Engineer: This site mixes greasy strand residues with charged side chains and polar loops, so a binder must cover the first without stranding the others. The target is a DUF3872 domain-containing protein from Bacteroidota, possibly just one domain of it.

Target: MKNLFLGLVVLITLTITGCDKNEMRIYRPEEPVVTGFDFNLTMEVGTSIIAKYGTQDLKFRIVPLGQEPSTTYKVSFIQFMGTGTVQGENGDFLGQNIDYVLNDRTFKLKYTSHSDTDHFFEVTVKDNFGHIKKKIVKFMPENEVAQGK

Starting antibody Fv: VH: DVQLQESGPSLVKPSQTLSLTCSVTGDSISDGFWSWIRKFPGNRLEYMGYVYYLDMENYNPSLKSRISITRDTSKNQYYLDLNSVTTEDTATYYCANQRDFYWGQGTLVTVSA VL: DIVLTQSPATLSVTPGNSVSLSCRASQSVLNQFHWYQQKSHESPRLLIKYATQLASGIPSRFSGSGSGTDFTLSINSVETEDFGMYFCQQMGDGHTTFGGGTKLEIK

Structure prediction before any mutation:
Amino acid sequence: MKNLFLGLVVLITLTITGCDKNEMRIYRPEEPVVTGFDFNLTMEVGTSIIAKYGTQDLKFRIVPLGQEPSTTYKVSFIQFMGTGTVQGENGDFLGQNIDYVLNDRTFKLKYTSHSDTDHFFEVTVKDNFGHIKKKIVKFMPENEVAQGK
Amino acid sequence: DVQLQESGPSLVKPSQTLSLTCSVTGDSISDGFWSWIRKFPGNRLEYMGYVYYLDMENYNPSLKSRISITRDTSKNQYYLDLNSVTTEDTATYYCANQRDFYWGQGTLVTVSA
Amino acid sequence: DIVLTQSPATLSVTPGNSVSLSCRASQSVLNQFHWYQQKSHESPRLLIKYATQLASGIPSRFSGSGSGTDFTLSINSVETEDFGMYFCQQMGDGHTTFGGGTKLEIK
Repeated sequence: MKNLFLGLVVLITLTITGCDKNEMRIYRPEEPVVTGFDFNLTMEVGTSIIAKYGTQDLKFRIVPLGQEPSTTYKVSFIQFMGTGTVQGENGDFLGQNIDYVLNDRTFKLKYTSHSDTDHFFEVTVKDNFGHIKKKIVKFMPENEVAQGK
Repeated sequence: DVQLQESGPSLVKPSQTLSLTCSVTGDSISDGFWSWIRKFPGNRLEYMGYVYYLDMENYNPSLKSRISITRDTSKNQYYLDLNSVTTEDTATYYCANQRDFYWGQGTLVTVSA
Repeated sequence: DIVLTQSPATLSVTPGNSVSLSCRASQSVLNQFHWYQQKSHESPRLLIKYATQLASGIPSRFSGSGSGTDFTLSINSVETEDFGMYFCQQMGDGHTTFGGGTKLEIK
């Protein structure tokens, strides 16, 4: 953005002018730009170990850096390793790489293991202003001896 | 957009180490899963392994005694080292991103006595 | 390892007809399952991700169905550009594996 009014030099002559005819001497934005505020994302999980068909709760908190009432948030997940399901608080199963609208700045996801391998997936939260935060989730399988041979 | 390009030798002698480079443009390799996959004569695909966050790696158990996948985030490259190759390692080698399903064009490596 | 068995190995079809390709997993992979097309001298091209989701830029004549162990790729009204190899991939229990492929060829 250039401040053109420093170029009016003059006399000191002002001549004038190319006098700026808009209400904003440098530029003329269409409307106030709402850029929104970035946010921090925290995640809590109980342990890093999960049994096949066991569950873990993932508790998330979105902490905006400022207040913008038009901000909305969506969550998605992508699983890289292992087999499992993710459910929202209402019990609905989430699909892979599909955005779901969040109605609150705190939310829980329930992960259920369906394999005896490492589990490795990513939870992504996006706002409607282009801010994105991600959390990596990793679980290891239980010891096979401990599972009752 | 995102592009992956394999480079390295096309001919390797048995018992040597096969070393390949994947150069990535349009995305950072410091995030996501960066893998090597190979296609044998006869069209059989085999997943070899990946490298991810903090140089974490996972390998196909059939290869784990002789494979290493590493990365250099400053060059935005990741690497395959396969030790003690035999003629059975002759294949087209692909680098791939498993998050967004990008594949390199592939490079044919022949192992010949 | 989870074994993926593709059938048939070869499928001959007249353009305009519809086909289904089968892939069966030796144990459940839920929806950690993808379909690829590969033509001669090309890299694999993603068709269907997570069993049922059409990949970007793929014609709607392609669709995927199934979950768990039994998966199907359907092609409505096969076009001449559809001939080539088709592979399934799973990323579920353990490490990823691929099916042996189905060759789709002109009848």

Analyst: All structures and outcomes here are computed, and none is measured. Numbering is sequential along each chain. Antibody residues carry HC or LC, for heavy or light chain, and unlabelled residues are the target's.

Engineer: Is LC Q32N with LC Q53H a favourable opening round?

Analyst: No, it is predicted to be strongly unfavourable. LC Q32 in CDR-L1 rests against Q79, and LC Q53 in CDR-L2 grazes Q96 and I98. The variant has no reliable pose, so I can't assign blame. The start remains the working design.

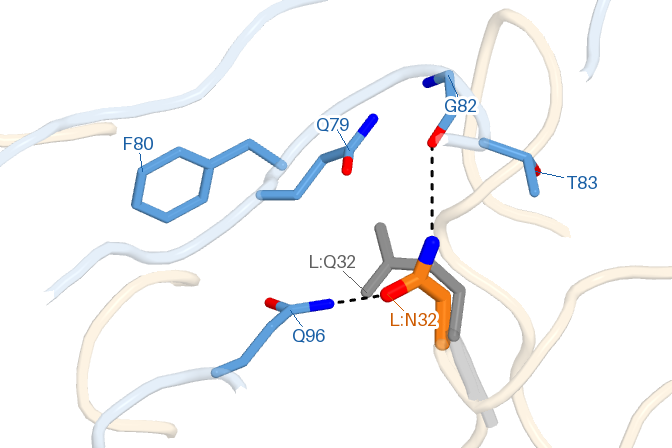
LC Q32N near Q79, G82 and Q96, with the old side chain gray, the new one orange and target residues blue. Only one of the repeated predictions is pictured each time, with dashes for its possible hydrogen bonds; some don't hold up in repeat predictions, and the text doesn't count them.

Engineer: With LC Y50N and LC G94R, does the binder become less sticky?

Analyst: Yes, far less in the prediction. LC Y50 in CDR-L2 lies against Q96, while LC G94 in CDR-L3 skims M81. No dependable complex emerges. Losing the ring or crowding in an arginine could be responsible, and neither mutation stays.

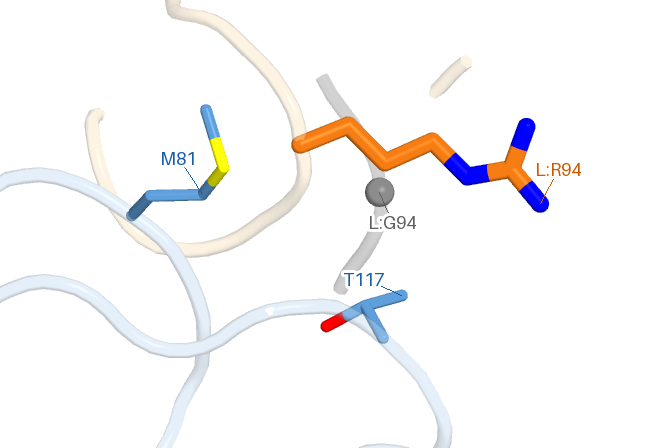
LC G94R with the target's M81 and T117.

Engineer: Up, down or flat for LC K49I?

Analyst: Flat, as modelled. This framework position only brushes N97 with either side chain. The salt bridge from HC D31 to K134 disappears elsewhere, without evident cost. The working design keeps its lysine.

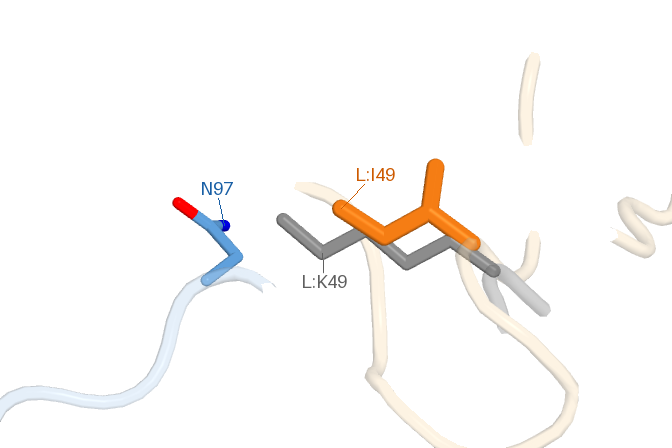
LC K49I beside the target's N97.

Engineer: Does LC Q53Y hold the target more tightly?

Analyst: Seemingly not; its predicted grip loosens sharply. The glutamine's light touch on Q96 and I98 gives way to an uncertain pose, so the mutation is dropped. A ring may fit poorly here, which could also explain the round with LC Q53H.

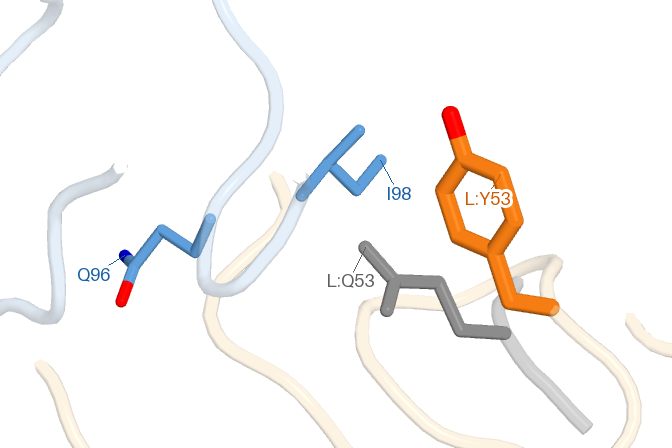
LC Q53Y with the target's Q96 and I98.

Engineer: Does HC R99L improve binding, or is it a liability?

Analyst: It's a predicted liability. HC R99 in CDR-H3 leans on I78 and forms a salt bridge with E122, despite the like charge of K134 nearby. Leucine contacts I78 and F80 but cannot pair with E122, and the HC D31 bridge to K134 goes too. The extra greasy contact apparently doesn't compensate, so arginine stays.

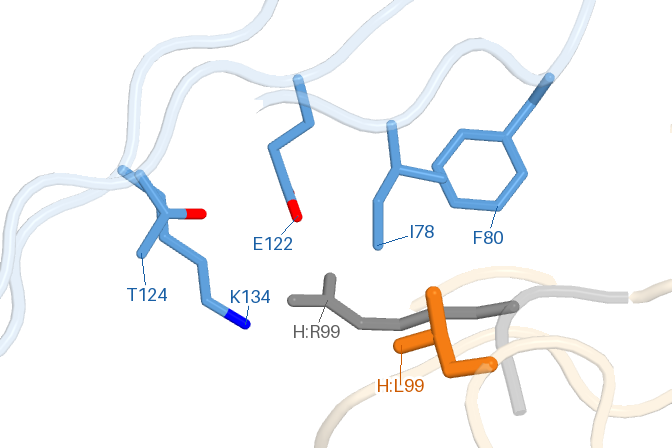
HC R99L among I78, F80, E122 and K134.

Engineer: Any binding benefit from LC Y50Q with LC G94L?

Analyst: None; the computed loss is large. The tyrosine against Q96 and the glycine near M81 are again replaced together, and again no trustworthy pose results. Their effects remain inseparable, and the working design is unchanged.

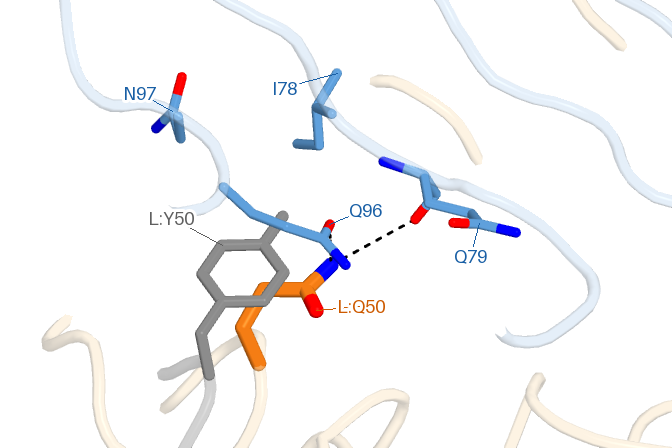
LC Y50Q near Q79, Q96 and N97.

Engineer: Is LC M91H a favourable change?

Analyst: Yes, predicted favourable, and it enters the working design. The methionine in CDR-L3 just reaches F80, whereas histidine lightly touches the stretch from Q79 to G82. A compact polar ring may suit the backbone there, though such faint contacts explain little.

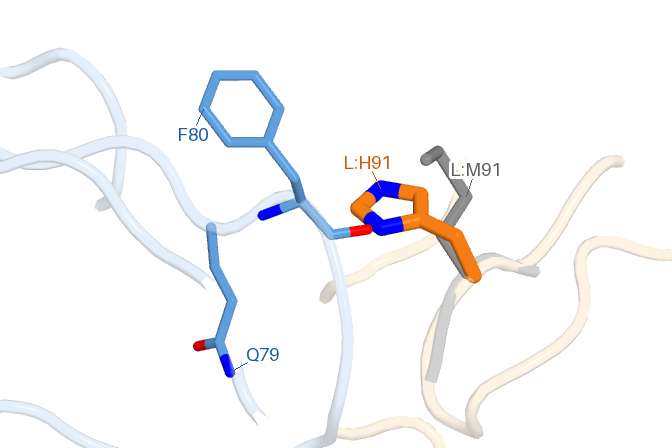
LC M91H beside Q79 and F80.

Engineer: Do HC F33L and LC Q32N make it less sticky?

Analyst: No, it is modelled as stickier, and both carry forward. In CDR-H1, HC F33 now contacts F80 and F120, while leucine retains only F80. The shorter amide at LC 32 gives up packing with Q79, keeps a hydrogen bond to the G82 backbone and adds one to Q96. HC Y52 also gains contact with F80, and LC Y50 with N97. Neither mutation earns sole credit, but LC Q32N is evidently tolerated in this setting.

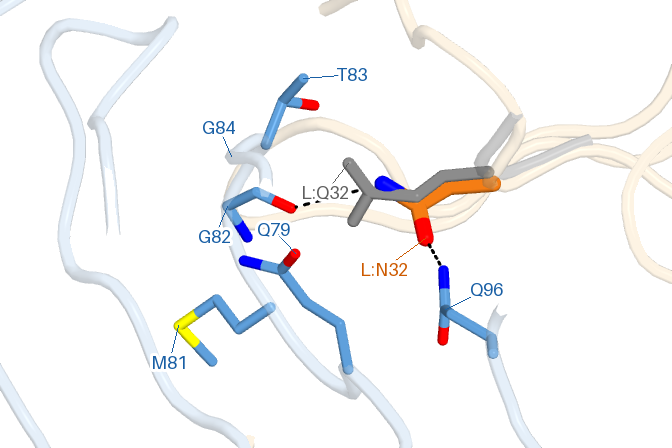
LC Q32N among Q79, G82 and Q96.

Engineer: Up, down or flat with HC R99W?

Analyst: Far down in the prediction, so it is discarded. Tryptophan lies against F80, E122 and I136, but sacrifices the I78 contact and the E122 salt bridge. HC Y52 also leaves F80. Both hydrophobic replacements fare worse, suggesting that the charge pairing matters.

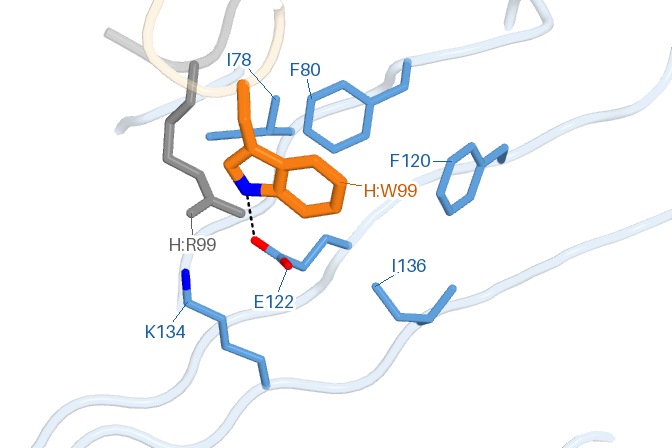
HC R99W with I78, F80, E122 and I136.

Engineer: Do HC D31K and LC N32F tighten the hold?

Analyst: Seemingly not; the expected grip is much weaker, with no credible pose. Lysine in CDR-H1 would face K134 with a like charge where aspartate forms a salt bridge. Phenylalanine cannot reproduce the asparagine's hydrogen bonds to G82 and Q96. Either could hurt, and neither is kept.

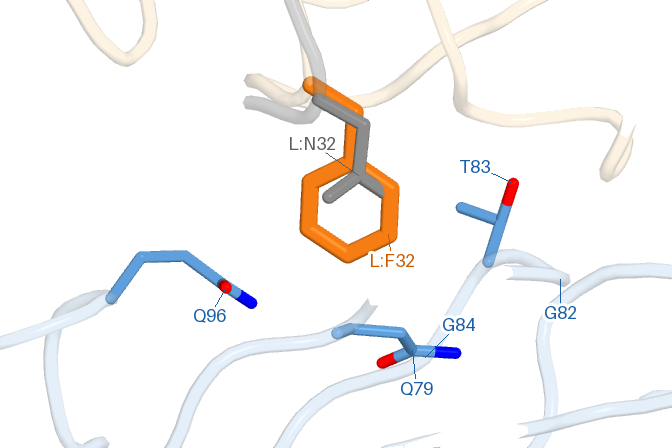
LC N32F near Q79, G82 and Q96.

Engineer: Are HC D31E and HC L33F an improvement or a liability?

Analyst: Neither; the prediction is about neutral. Glutamate loses the K134 bridge and finds no stable partner. Phenylalanine regains F120 alongside F80, while HC Y52 loses F80. These shifts may offset one another or simply matter little. The working design stands.

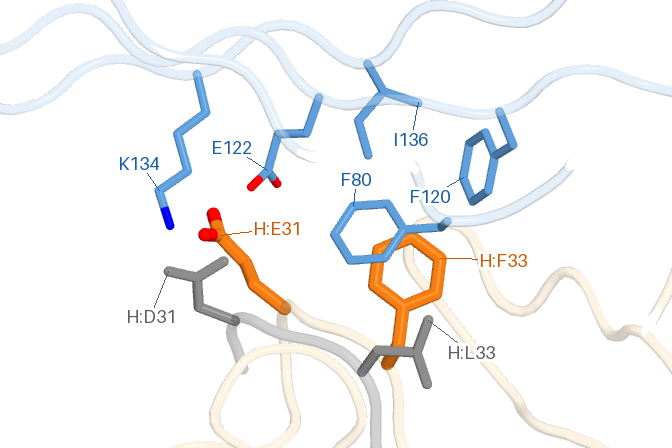
HC L33F and HC D31E with F80, F120, E122 and K134.

Engineer: Any benefit from LC N31D?

Analyst: Yes, a predicted benefit, and it is kept. Both side chains hydrogen-bond to Q96 from CDR-L1, but a carboxylate may be the stronger acceptor. HC Y50 in CDR-H2 also settles against M81 and F120, so the gain need not be local.

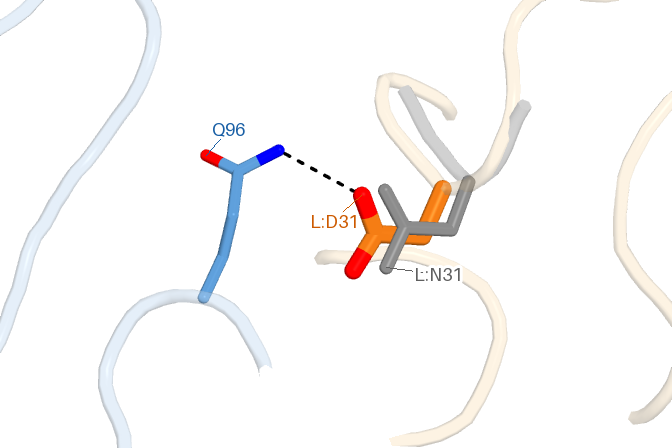
LC N31D beside the target's Q96.

Engineer: Is LC D31S with LC N32Q favourable?

Analyst: No, unfavourable as computed. Serine loses the hydrogen bond to Q96 and only grazes it. Glutamine still contacts Q79 and bonds to Q96, but its backbone partner shifts from G82 to Q79. Either change could be the cost, so aspartate and asparagine remain.

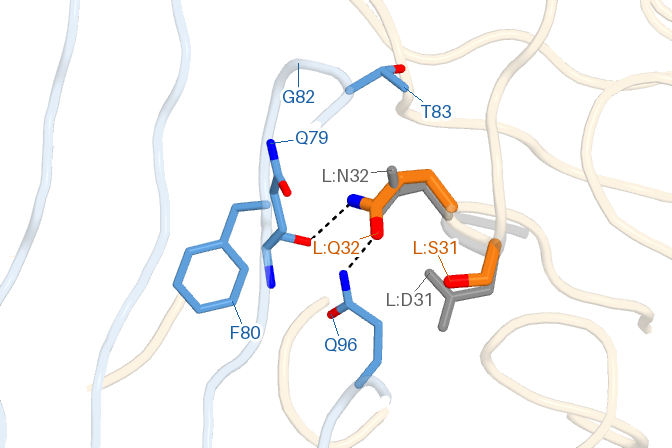
LC N32Q and LC D31S with Q79, G82 and Q96.

Engineer: Do LC D93G and LC G94S leave it less sticky?

Analyst: No, stickier by prediction, and both are adopted. LC 93 keeps its backbone hydrogen bond with G82, and LC 94 still skims M81 and T117. HC M56 loses contact with F120. These contacts don't explain the gain, though moving the glycine might ease the shape of CDR-L3.

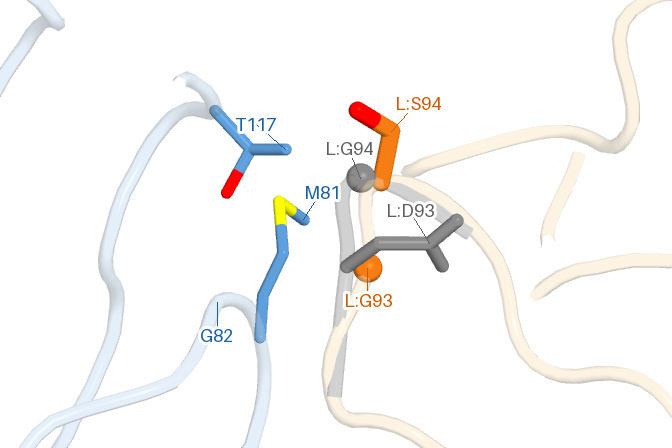
LC D93G and LC G94S near M81, G82 and T117.

Engineer: Which design is best overall?

Analyst: That one, combining HC F33L with LC N31D, Q32N, M91H, D93G and G94S. It is predicted to bind far better than the start, with a confidently modelled interface.

Final design: VH: DVQLQESGPSLVKPSQTLSLTCSVTGDSISDGLWSWIRKFPGNRLEYMGYVYYLDMENYNPSLKSRISITRDTSKNQYYLDLNSVTTEDTATYYCANQRDFYWGQGTLVTVSA VL: DIVLTQSPATLSVTPGNSVSLSCRASQSVLDNFHWYQQKSHESPRLLIKYATQLASGIPSRFSGSGSGTDFTLSINSVETEDFGMYFCQQHGGSHTTFGGGTKLEIK

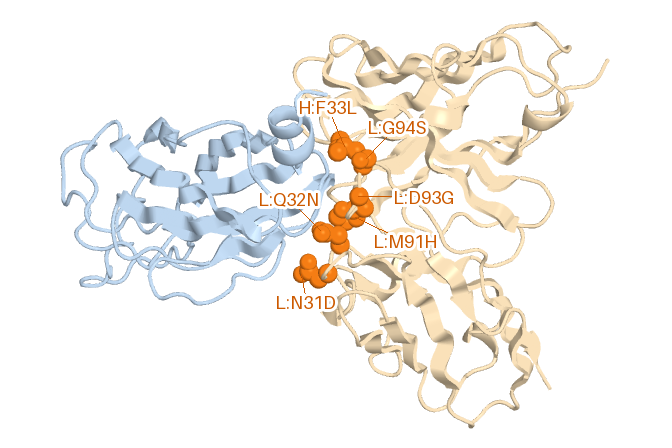
The whole final complex, with the target pale blue, the binder pale orange and side chains that differ from the start as orange spheres.

Engineer: So what does this target want from a binder?

Analyst: The predictions favour hydrophobic cover on the strands. HC L33 meets F80, and tyrosines HC Y50, Y52 and Y53 together cover M81, F120 and I136. Beside them, HC 99 does best as arginine paired with E122. HC D31 complements K134, though that bridge seems dispensable.

Along the polar edge, the predictions favour compact hydrogen-bonding side chains: LC D31 and N32 for Q96, with LC N32 also reaching the G82 backbone and LC H91 the Q79 backbone. LC Q53 bonds to the Q96 backbone, while the main chain of LC G92 and G93 engages T83 and G82. LC L30 rests on T83, G84 and H114, and LC Y50 on Q96 and N97.

They argue against hydrophobic replacements at HC 99 and rings at LC 53. With less certainty, since these come only in pairs, they also discourage losing LC Y50, adding bulk at LC 94, or placing phenylalanine at LC 32 or lysine at HC 31.